Designing a nanobody against a CHY-type domain-containing protein

Our target was a CHY-type domain-containing protein, or possibly one domain of it, with this sequence: MRQERPRVLGPVVDAETRCIHYSTPLDVIAIRFRCCGEFYPCHICHAESVDHPAEQWSADERADRAVLCGPCGYRLTITEYARAEACPACAAPFNPGCKLHWELYFQV

The site spanned helices and neighboring loops, and the starting nanobody was: EVQLVESGGGVVQPGGSLRLSCAASGFTFSSYVMYWYRQAAGIERELIAAIYPKGTTFYVDSVKGRFTISRDNSENTMYLQMNSLRAEDTGLYYCARENREPTSGSEEEYYIWGQGTLVTVSS

Backbone model:
């Protein structure tokens, strides 16, 4: 990284990557989708914006920095995100409900 | 009130087929992402498929090519066609919708769940 963080596509509602689908104070991450390489706030934002099915990141791709912390711009690896309740760089708490969405983005 | 009612579960032999239904009421069905989850004994619920309002589908790798999710918005019903069933497909199958007003931080309150329908695959 550098000084600018990646562009987040889809119907975002604030600078911390909340979107029209998930906008609680804890909804502060965006995901880079394996299929297109673009960041979206959530799986619904992606599905509404593109004409292709989503692909999961494979279990051997977990070193990829596919998770963006909206508050500070730190890019977590999938491994870091799997263990995190909060951003390792800025301590912003993450939504604990994301566990039910894991398989929408990542193989187990 | 929002209700989701699964049906179509049963006992089948390996290689067999079943078709599950999820009847929805109390909300605008066509505007929500709908999900199928399953739960084997002693294991957490796992996502198996999702279907979006526009008809885009998503499947986890373990069911790709064997299961087909579909929806009929005029009947407020989602389906799961399960083919080539295996013993590891045994479990309770739940349909789910996002809960936009969870009352706690519990992960399971992020969805509204049906009661589940049991699928048993045994020889």
């Amino acid at each position: 990284m550098r000084q600018e963080r990646p562009r987040v596509l889809g119907p975002v509602v604030d600078a911390e990557t909340r979107c029209i689908h998930y906008s609680t104070p804890l909804d502060v991450i965006a995901i880079r989708f394996r299929c297109c390489g673009e960041f979206y706030p959530c799986h619904i934002c992606h599905a509404e914006s593109v004409d292709h099915p989503a692909e999961q990141w494979s279990a051997d791709e977990r070193a990829d920095r596919a998770v963006l912390c909206g508050p500070c711009g730190y890019r977590l690896t999938i491994t870091e995100y799997a263990r995190a309740e909060a951003c390792p760089a800025c301590a912003a708490p993450f939504n604990p409900g994301c566990k039910l969405h894991w398989e929408l983005y990542f193989q187990v | 009130e929002v209700q989701l009612v699964e049906s179509g579960g049963g006992v089948v032999q390996p290689g067999g087929s079943l078709r599950l239904s999820c009847a929805a009421s109390g909300f605008t069905f066509s505007s929500y992402v709908m999900y199928w989850y399953r739960q084997a004994a002693g294991i957490e619920r796992e996502l198996i498929a999702a279907i979006y309002p526009k008809g885009t589908t998503f499947y986890v790798d373990s069911v790709k090519g064997r299961f087909t999710i579909s929806r009929d918005n005029s009947e407020n019903t989602m389906y799961l066609q399960m083919n080539s069933l295996r013993a590891e497909d045994t479990g309770l199958y739940y349909c789910a919708r996002e809960n936009r007003e969870p009352t706690s931080g519990s992960e399971e309150e992020y969805y509204i769940w049906g009661q589940g329908t049991l699928v048993t695959v045994s020889s």

We numbered each chain sequentially, without an antibody scheme. The binder's CDR1 and CDR2 loops met the target around His43 and Ile44, its framework lay against target Glu103 and Leu104, and CDR3 reached target Tyr22 and the stretch from Asn95 to His101. Nothing was measured: every structure was predicted, and every outcome came from comparing computed interfaces. Each trial mutated the baseline, meaning the best binder so far.

Trial 1. We began with Tyr52Leu/Phe58Leu in CDR2. Tyr52 had hydrogen-bonded to target His43 and rested against His43, Ile44 and Ala47, while Phe58 covered target Gln56, Glu103 and Leu104. In predicted binding, the baseline had a large advantage. The variant could not be placed reliably, suggesting that at least one of the aromatic side chains mattered.

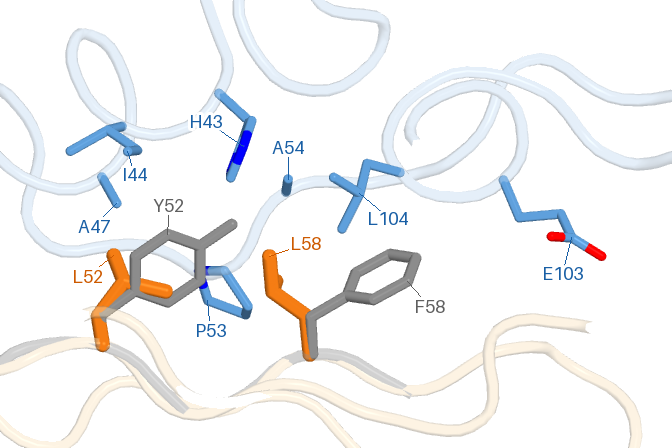
Tyr52Leu/Phe58Leu is overlaid on the earlier pose, with old side chains gray, new ones orange and target residues, including His43 and Leu104, blue. Only one of the repeated predictions is pictured each time, with dashes for its possible hydrogen bonds; the text goes by what most predictions agree on, which may be fewer bonds.

Trial 2. Tyr52Phe/Phe58Tyr removed a hydroxyl beside target His43 and added one to the ring facing target Glu103. Association was predicted to be strongly disfavored, and no dependable pose emerged. The lost hydrogen bond or the added hydroxyl could each have been responsible.

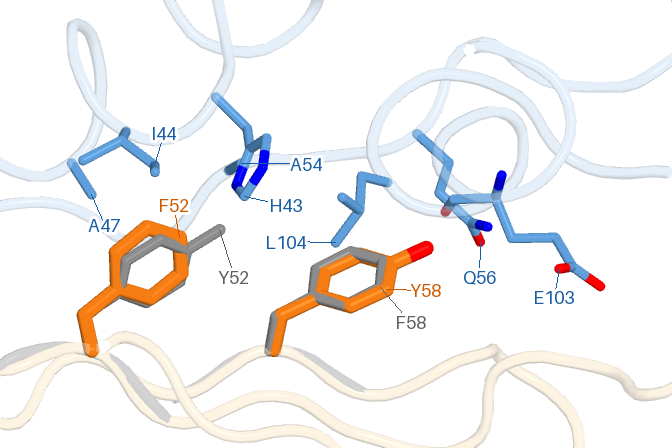
Tyr52Phe/Phe58Tyr is overlaid on the earlier pose near target His43 and Glu103.

Trial 3. Phe29Val/Ser106Tyr changed residues in CDR1 and CDR3 that had no stable target contact. Predicted affinity rose, and this became the baseline. Neither new residue made steady contact, but binder Lys54 gained a salt bridge to target Asp51 and a hydrogen bond to the Val50 backbone, and binder Phe58 reached target Ala54. The benefit may have been indirect.

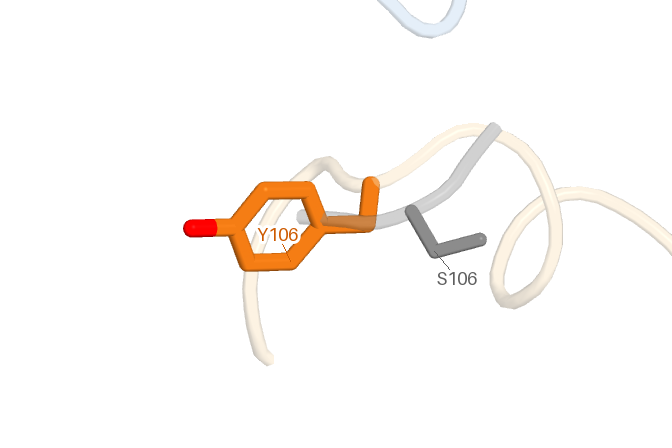
Ser106Tyr is shown with no target residue nearby.

Trial 4. Tyr52Ile/Tyr110Asn replaced the tyrosine on target His43 and a CDR3 tyrosine that touched target Tyr22 and His101 and hydrogen-bonded to Asp27 and Asn95. The pair was computed to be very detrimental to binding. Its pose was uncertain, perhaps because the shorter side chains could not reach those partners.

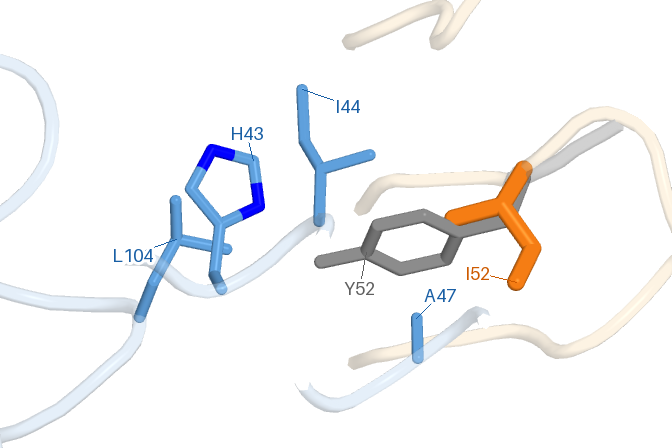
Tyr52Ile is overlaid on the earlier pose near target His43 and Ile44.

Trial 5. Next came Glu98Arg/Tyr111Arg. Glu98 had hydrogen-bonded to target Tyr22, while Tyr111 lay against target Leu100 and His101, hydrogen-bonding to the latter. Predicted binding was roughly a tie, so the baseline stayed. In a shifted pose, Arg98 reached the target's His21 backbone and Ile44, and Arg111 only grazed target His101. New contacts from binder Pro102 to target His21 and Ser23 may have offset the losses.

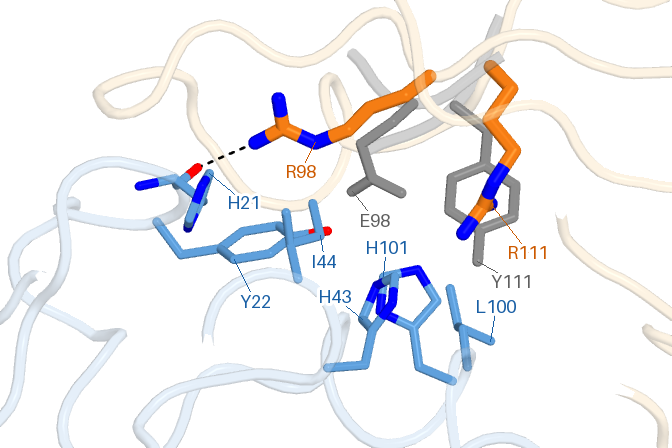
Glu98Arg/Tyr111Arg is shown with target His21, Tyr22 and His101.

Trial 6. Tyr52Leu/Thr57Glu altered the partner of target His43 and a threonine that brushed target Pro53. Modelled association was heavily disfavored, with no clear placement. Losing Tyr52 again seemed the likelier cause, though the added charge could have contributed.

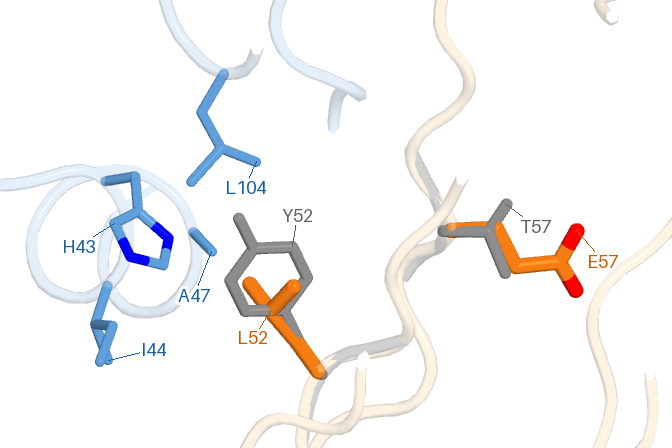
Tyr52Leu/Thr57Glu is overlaid on the earlier pose near target His43 and Ala47.

Trial 7. Val33Phe/Thr56Leu enlarged a valine resting on target Ile44 and a threonine skimming target His52 and Pro53. Affinity was expected to fall sharply. Phe33 covered target His43, Ile44 and Ala47, and Leu56 met target Asp51 and His52. Binder Tyr52, however, lost its hold on target His43 and Ile44, probably crowded out by the new ring.

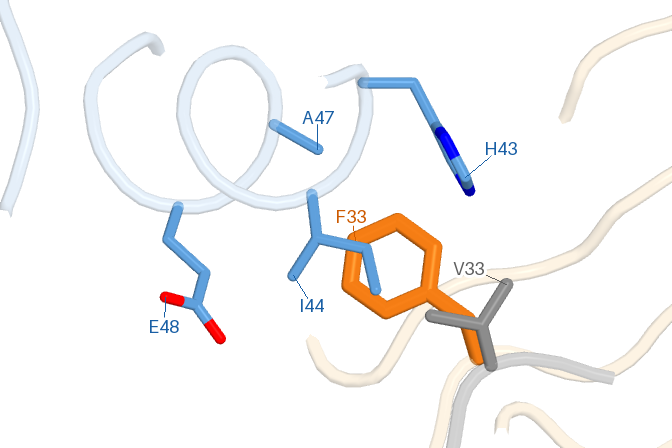
Val33Phe is shown with target His43, Ile44 and Ala47.

Trial 8. Ser31Asp/Pro53Ala changed residues in CDR1 and CDR2 without lasting target contacts. The pair was predicted to benefit binding and was carried forward. Neither replacement engaged the target, so the contacts did not explain the gain.

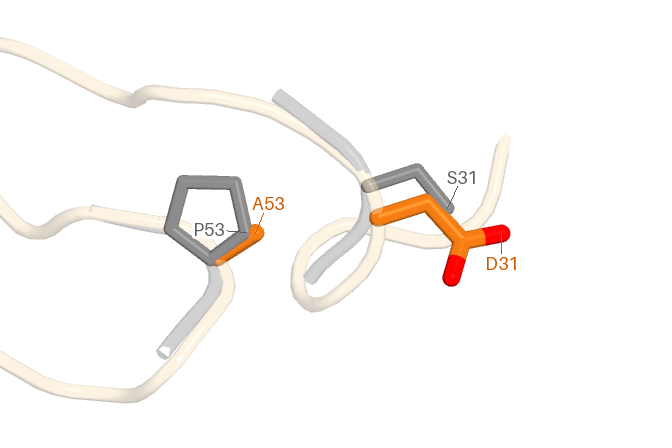
Ser31Asp/Pro53Ala is shown with no target residue nearby.

Trial 9. Tyr52Asn/Glu107Ile replaced the ring on target His43 and a glutamate lying along target Gly97, Lys99 and Leu100, hydrogen-bonded to the backbone of the last two. The baseline led by far in computed binding. The variant had no trustworthy pose, which fitted a need for Tyr52 but told us little about Ile107.

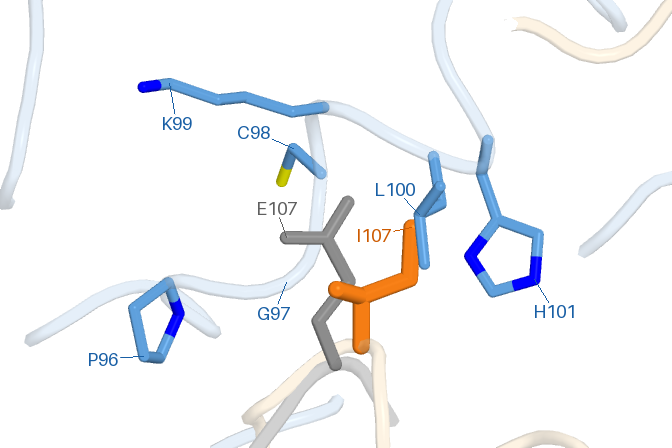
Glu107Ile is overlaid on the earlier pose near target Gly97, Lys99 and Leu100.

Trial 10. Glu107Tyr changed only that glutamate beside target Lys99 and Leu100. Association was predicted to be favored, giving us a new baseline. Tyr107 settled against target Tyr22, Asn95, Gly97, Cys98 and His101, its backbone hydrogen-bonding to Asn95, while binder Tyr106 gained target Leu26. The broad ring probably filled space that glutamate had left open.

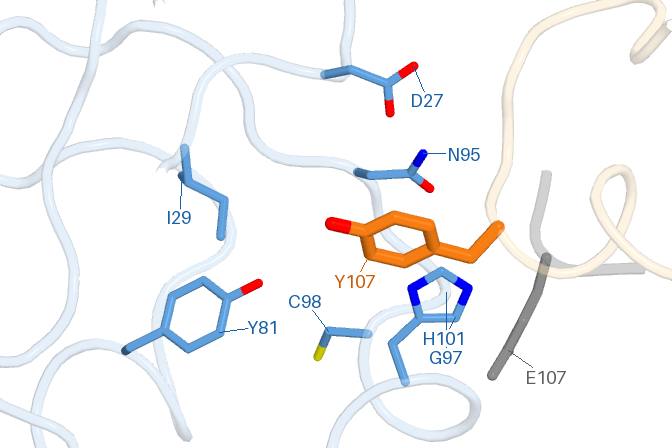
Glu107Tyr is shown with target Asn95, Cys98 and His101.

Trial 11. Phe58Met/Tyr106Lys removed one ring from target Ala54, Gln56, Glu103 and Leu104, and another from target Leu26 and Pro96. Predicted affinity fell. Met58 kept only target Gln56 and Leu104, Lys106 scarcely reached target Asn95, and binder Tyr107 lost its backbone hydrogen bond. Poorer packing at either position could have accounted for it.

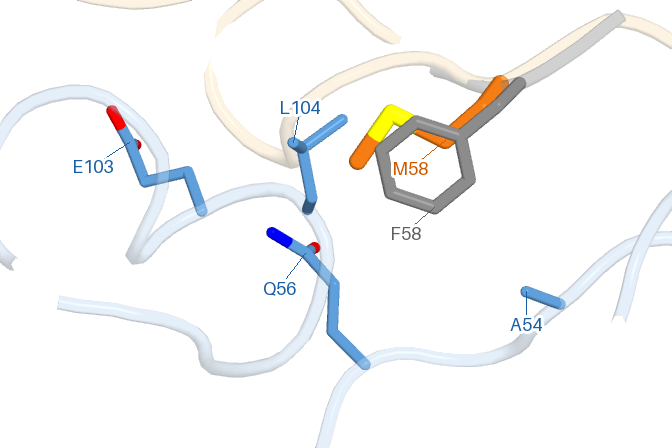
Phe58Met is shown with target Gln56, Glu103 and Leu104.

Trial 12. Lys54Tyr/Tyr111Leu exchanged a lysine hydrogen-bonded to the backbone of target Ala47 and Val50, and the tyrosine on target Leu100 and His101. This was modelled as highly detrimental to binding. Tyr54 leaned on target Glu48, and Leu111 kept only target Leu100. Both positions had given up hydrogen bonds, a plausible cause.

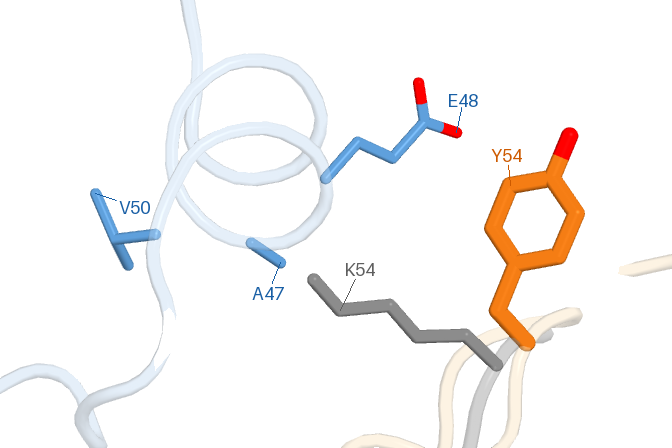
Lys54Tyr is shown with target Ala47, Glu48 and Val50.

Trial 13. Tyr35Thr/Gly105Thr changed another tyrosine that touched and hydrogen-bonded to target His43, and a glycine whose backbone bonded to target Asn95. The advantage in predicted binding went to the baseline. Thr35 made no steady contact, while Thr105 met target Leu26 and Asn95 and binder Tyr106 lost its packing. The missing ring or crowding in CDR3 may have been the cost.

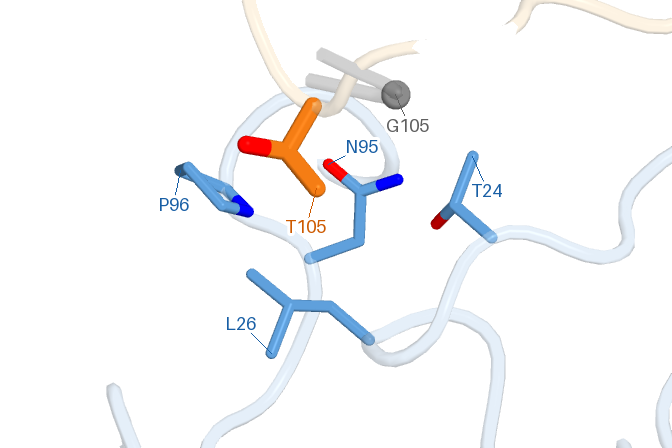
Gly105Thr is shown with target Leu26, Asn95 and Pro96.

Trial 14. Glu108Tyr/Tyr110Leu replaced a glutamate grazing target Gly97 and Leu100, and a tyrosine that lay against target Tyr22 and Asp27 and hydrogen-bonded to the latter. Computed association was strongly disfavored. Both new residues touched target Leu100, and Leu110 also met target Gly97, while binder Gly105 and Tyr106 lost contacts. CDR3 had perhaps slipped without its link to target Asp27.

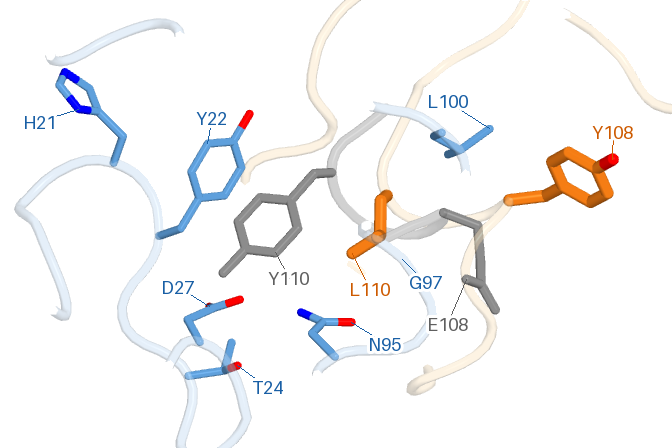
Glu108Tyr/Tyr110Leu is shown with target Tyr22, Asp27 and Leu100.

Trial 15. Tyr52Asp changed just the residue on target His43, Ile44 and Ala47. Affinity was predicted to drop steeply, and the binder could not be positioned with confidence. A short, charged side chain presumably suited this partly hydrophobic surface poorly.

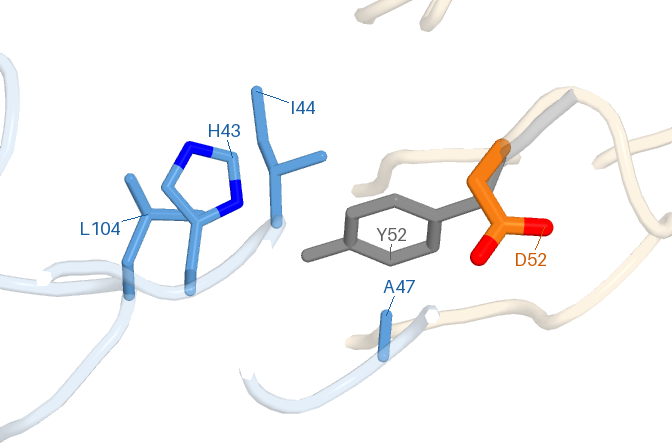
Tyr52Asp is overlaid on the earlier pose near target His43, Ile44 and Ala47.

Trial 16. Tyr107Asp replaced the ring among target Tyr22, Asn95 and His101. It was expected to be very detrimental to binding. Asp107 lay against target Lys99 and Leu100, much as glutamate had, and formed a salt bridge with Lys99. That charge pair apparently could not make up for the ring's packing.

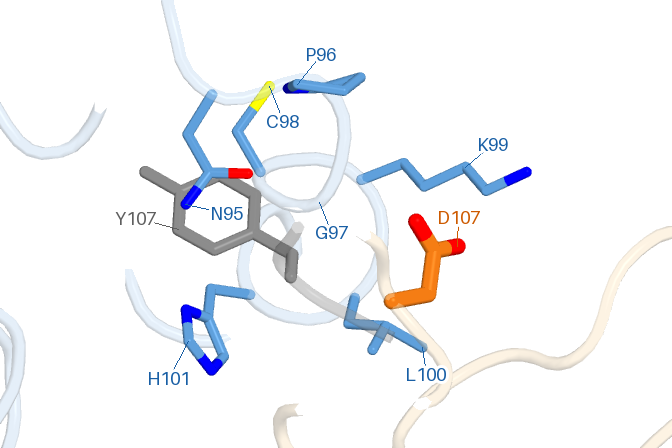
Tyr107Asp is shown with target Asn95, Lys99 and Leu100.

Trial 17. Tyr107Gln/Tyr110Lys exchanged both rings on target Tyr22 for flexible polar side chains. The baseline was far ahead in predicted binding. Neither new residue held a steady contact, suggesting that polar groups alone could not anchor this part of CDR3.

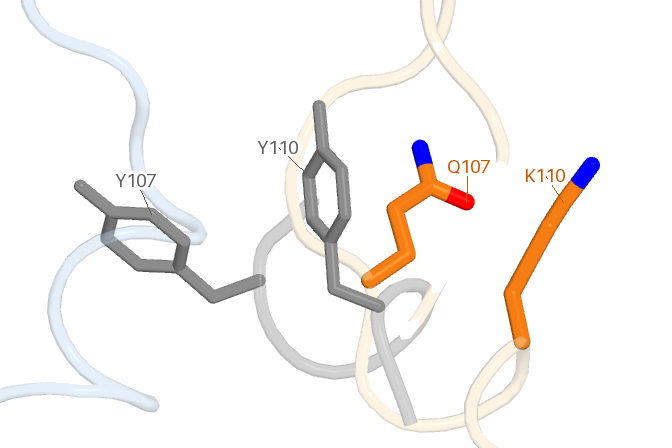
Tyr107Gln/Tyr110Lys is shown with the old binder overlaid on the new pose and no target residue nearby.

The best design came from trial 10 and carried Phe29Val/Ser31Asp/Pro53Ala/Ser106Tyr/Glu107Tyr. It was predicted to bind far better than the starting nanobody, and its sequence was: EVQLVESGGGVVQPGGSLRLSCAASGFTVSDYVMYWYRQAAGIERELIAAIYAKGTTFYVDSVKGRFTISRDNSENTMYLQMNSLRAEDTGLYYCARENREPTSGYYEEYYIWGQGTLVTVSS

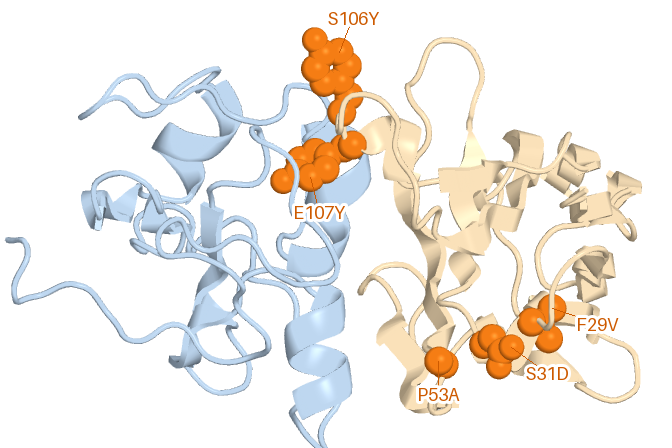
The final complex is shown with the target pale blue, the binder pale orange and the mutated side chains as orange spheres.

So what did this target want? The predictions favored a binder rich in tyrosine, which offers a broad ring and a hydrogen-bonding tip together. Single mutations supported Tyr52 against the target's His43 helix and Tyr107 beside target Tyr22 and Asn95. Paired mutations argued, less directly, for keeping the binder's Tyr35, Phe58, Tyr106 and Tyr110, small residues at 33 and 105, and Lys54 to reach the target backbone. Binder Tyr111 was less clear-cut, since arginine was tolerated there alongside Arg98. The predictions went against every variant lacking Tyr52, against acidic residues at 107, and against added bulk that appeared to displace a well-seated neighbor.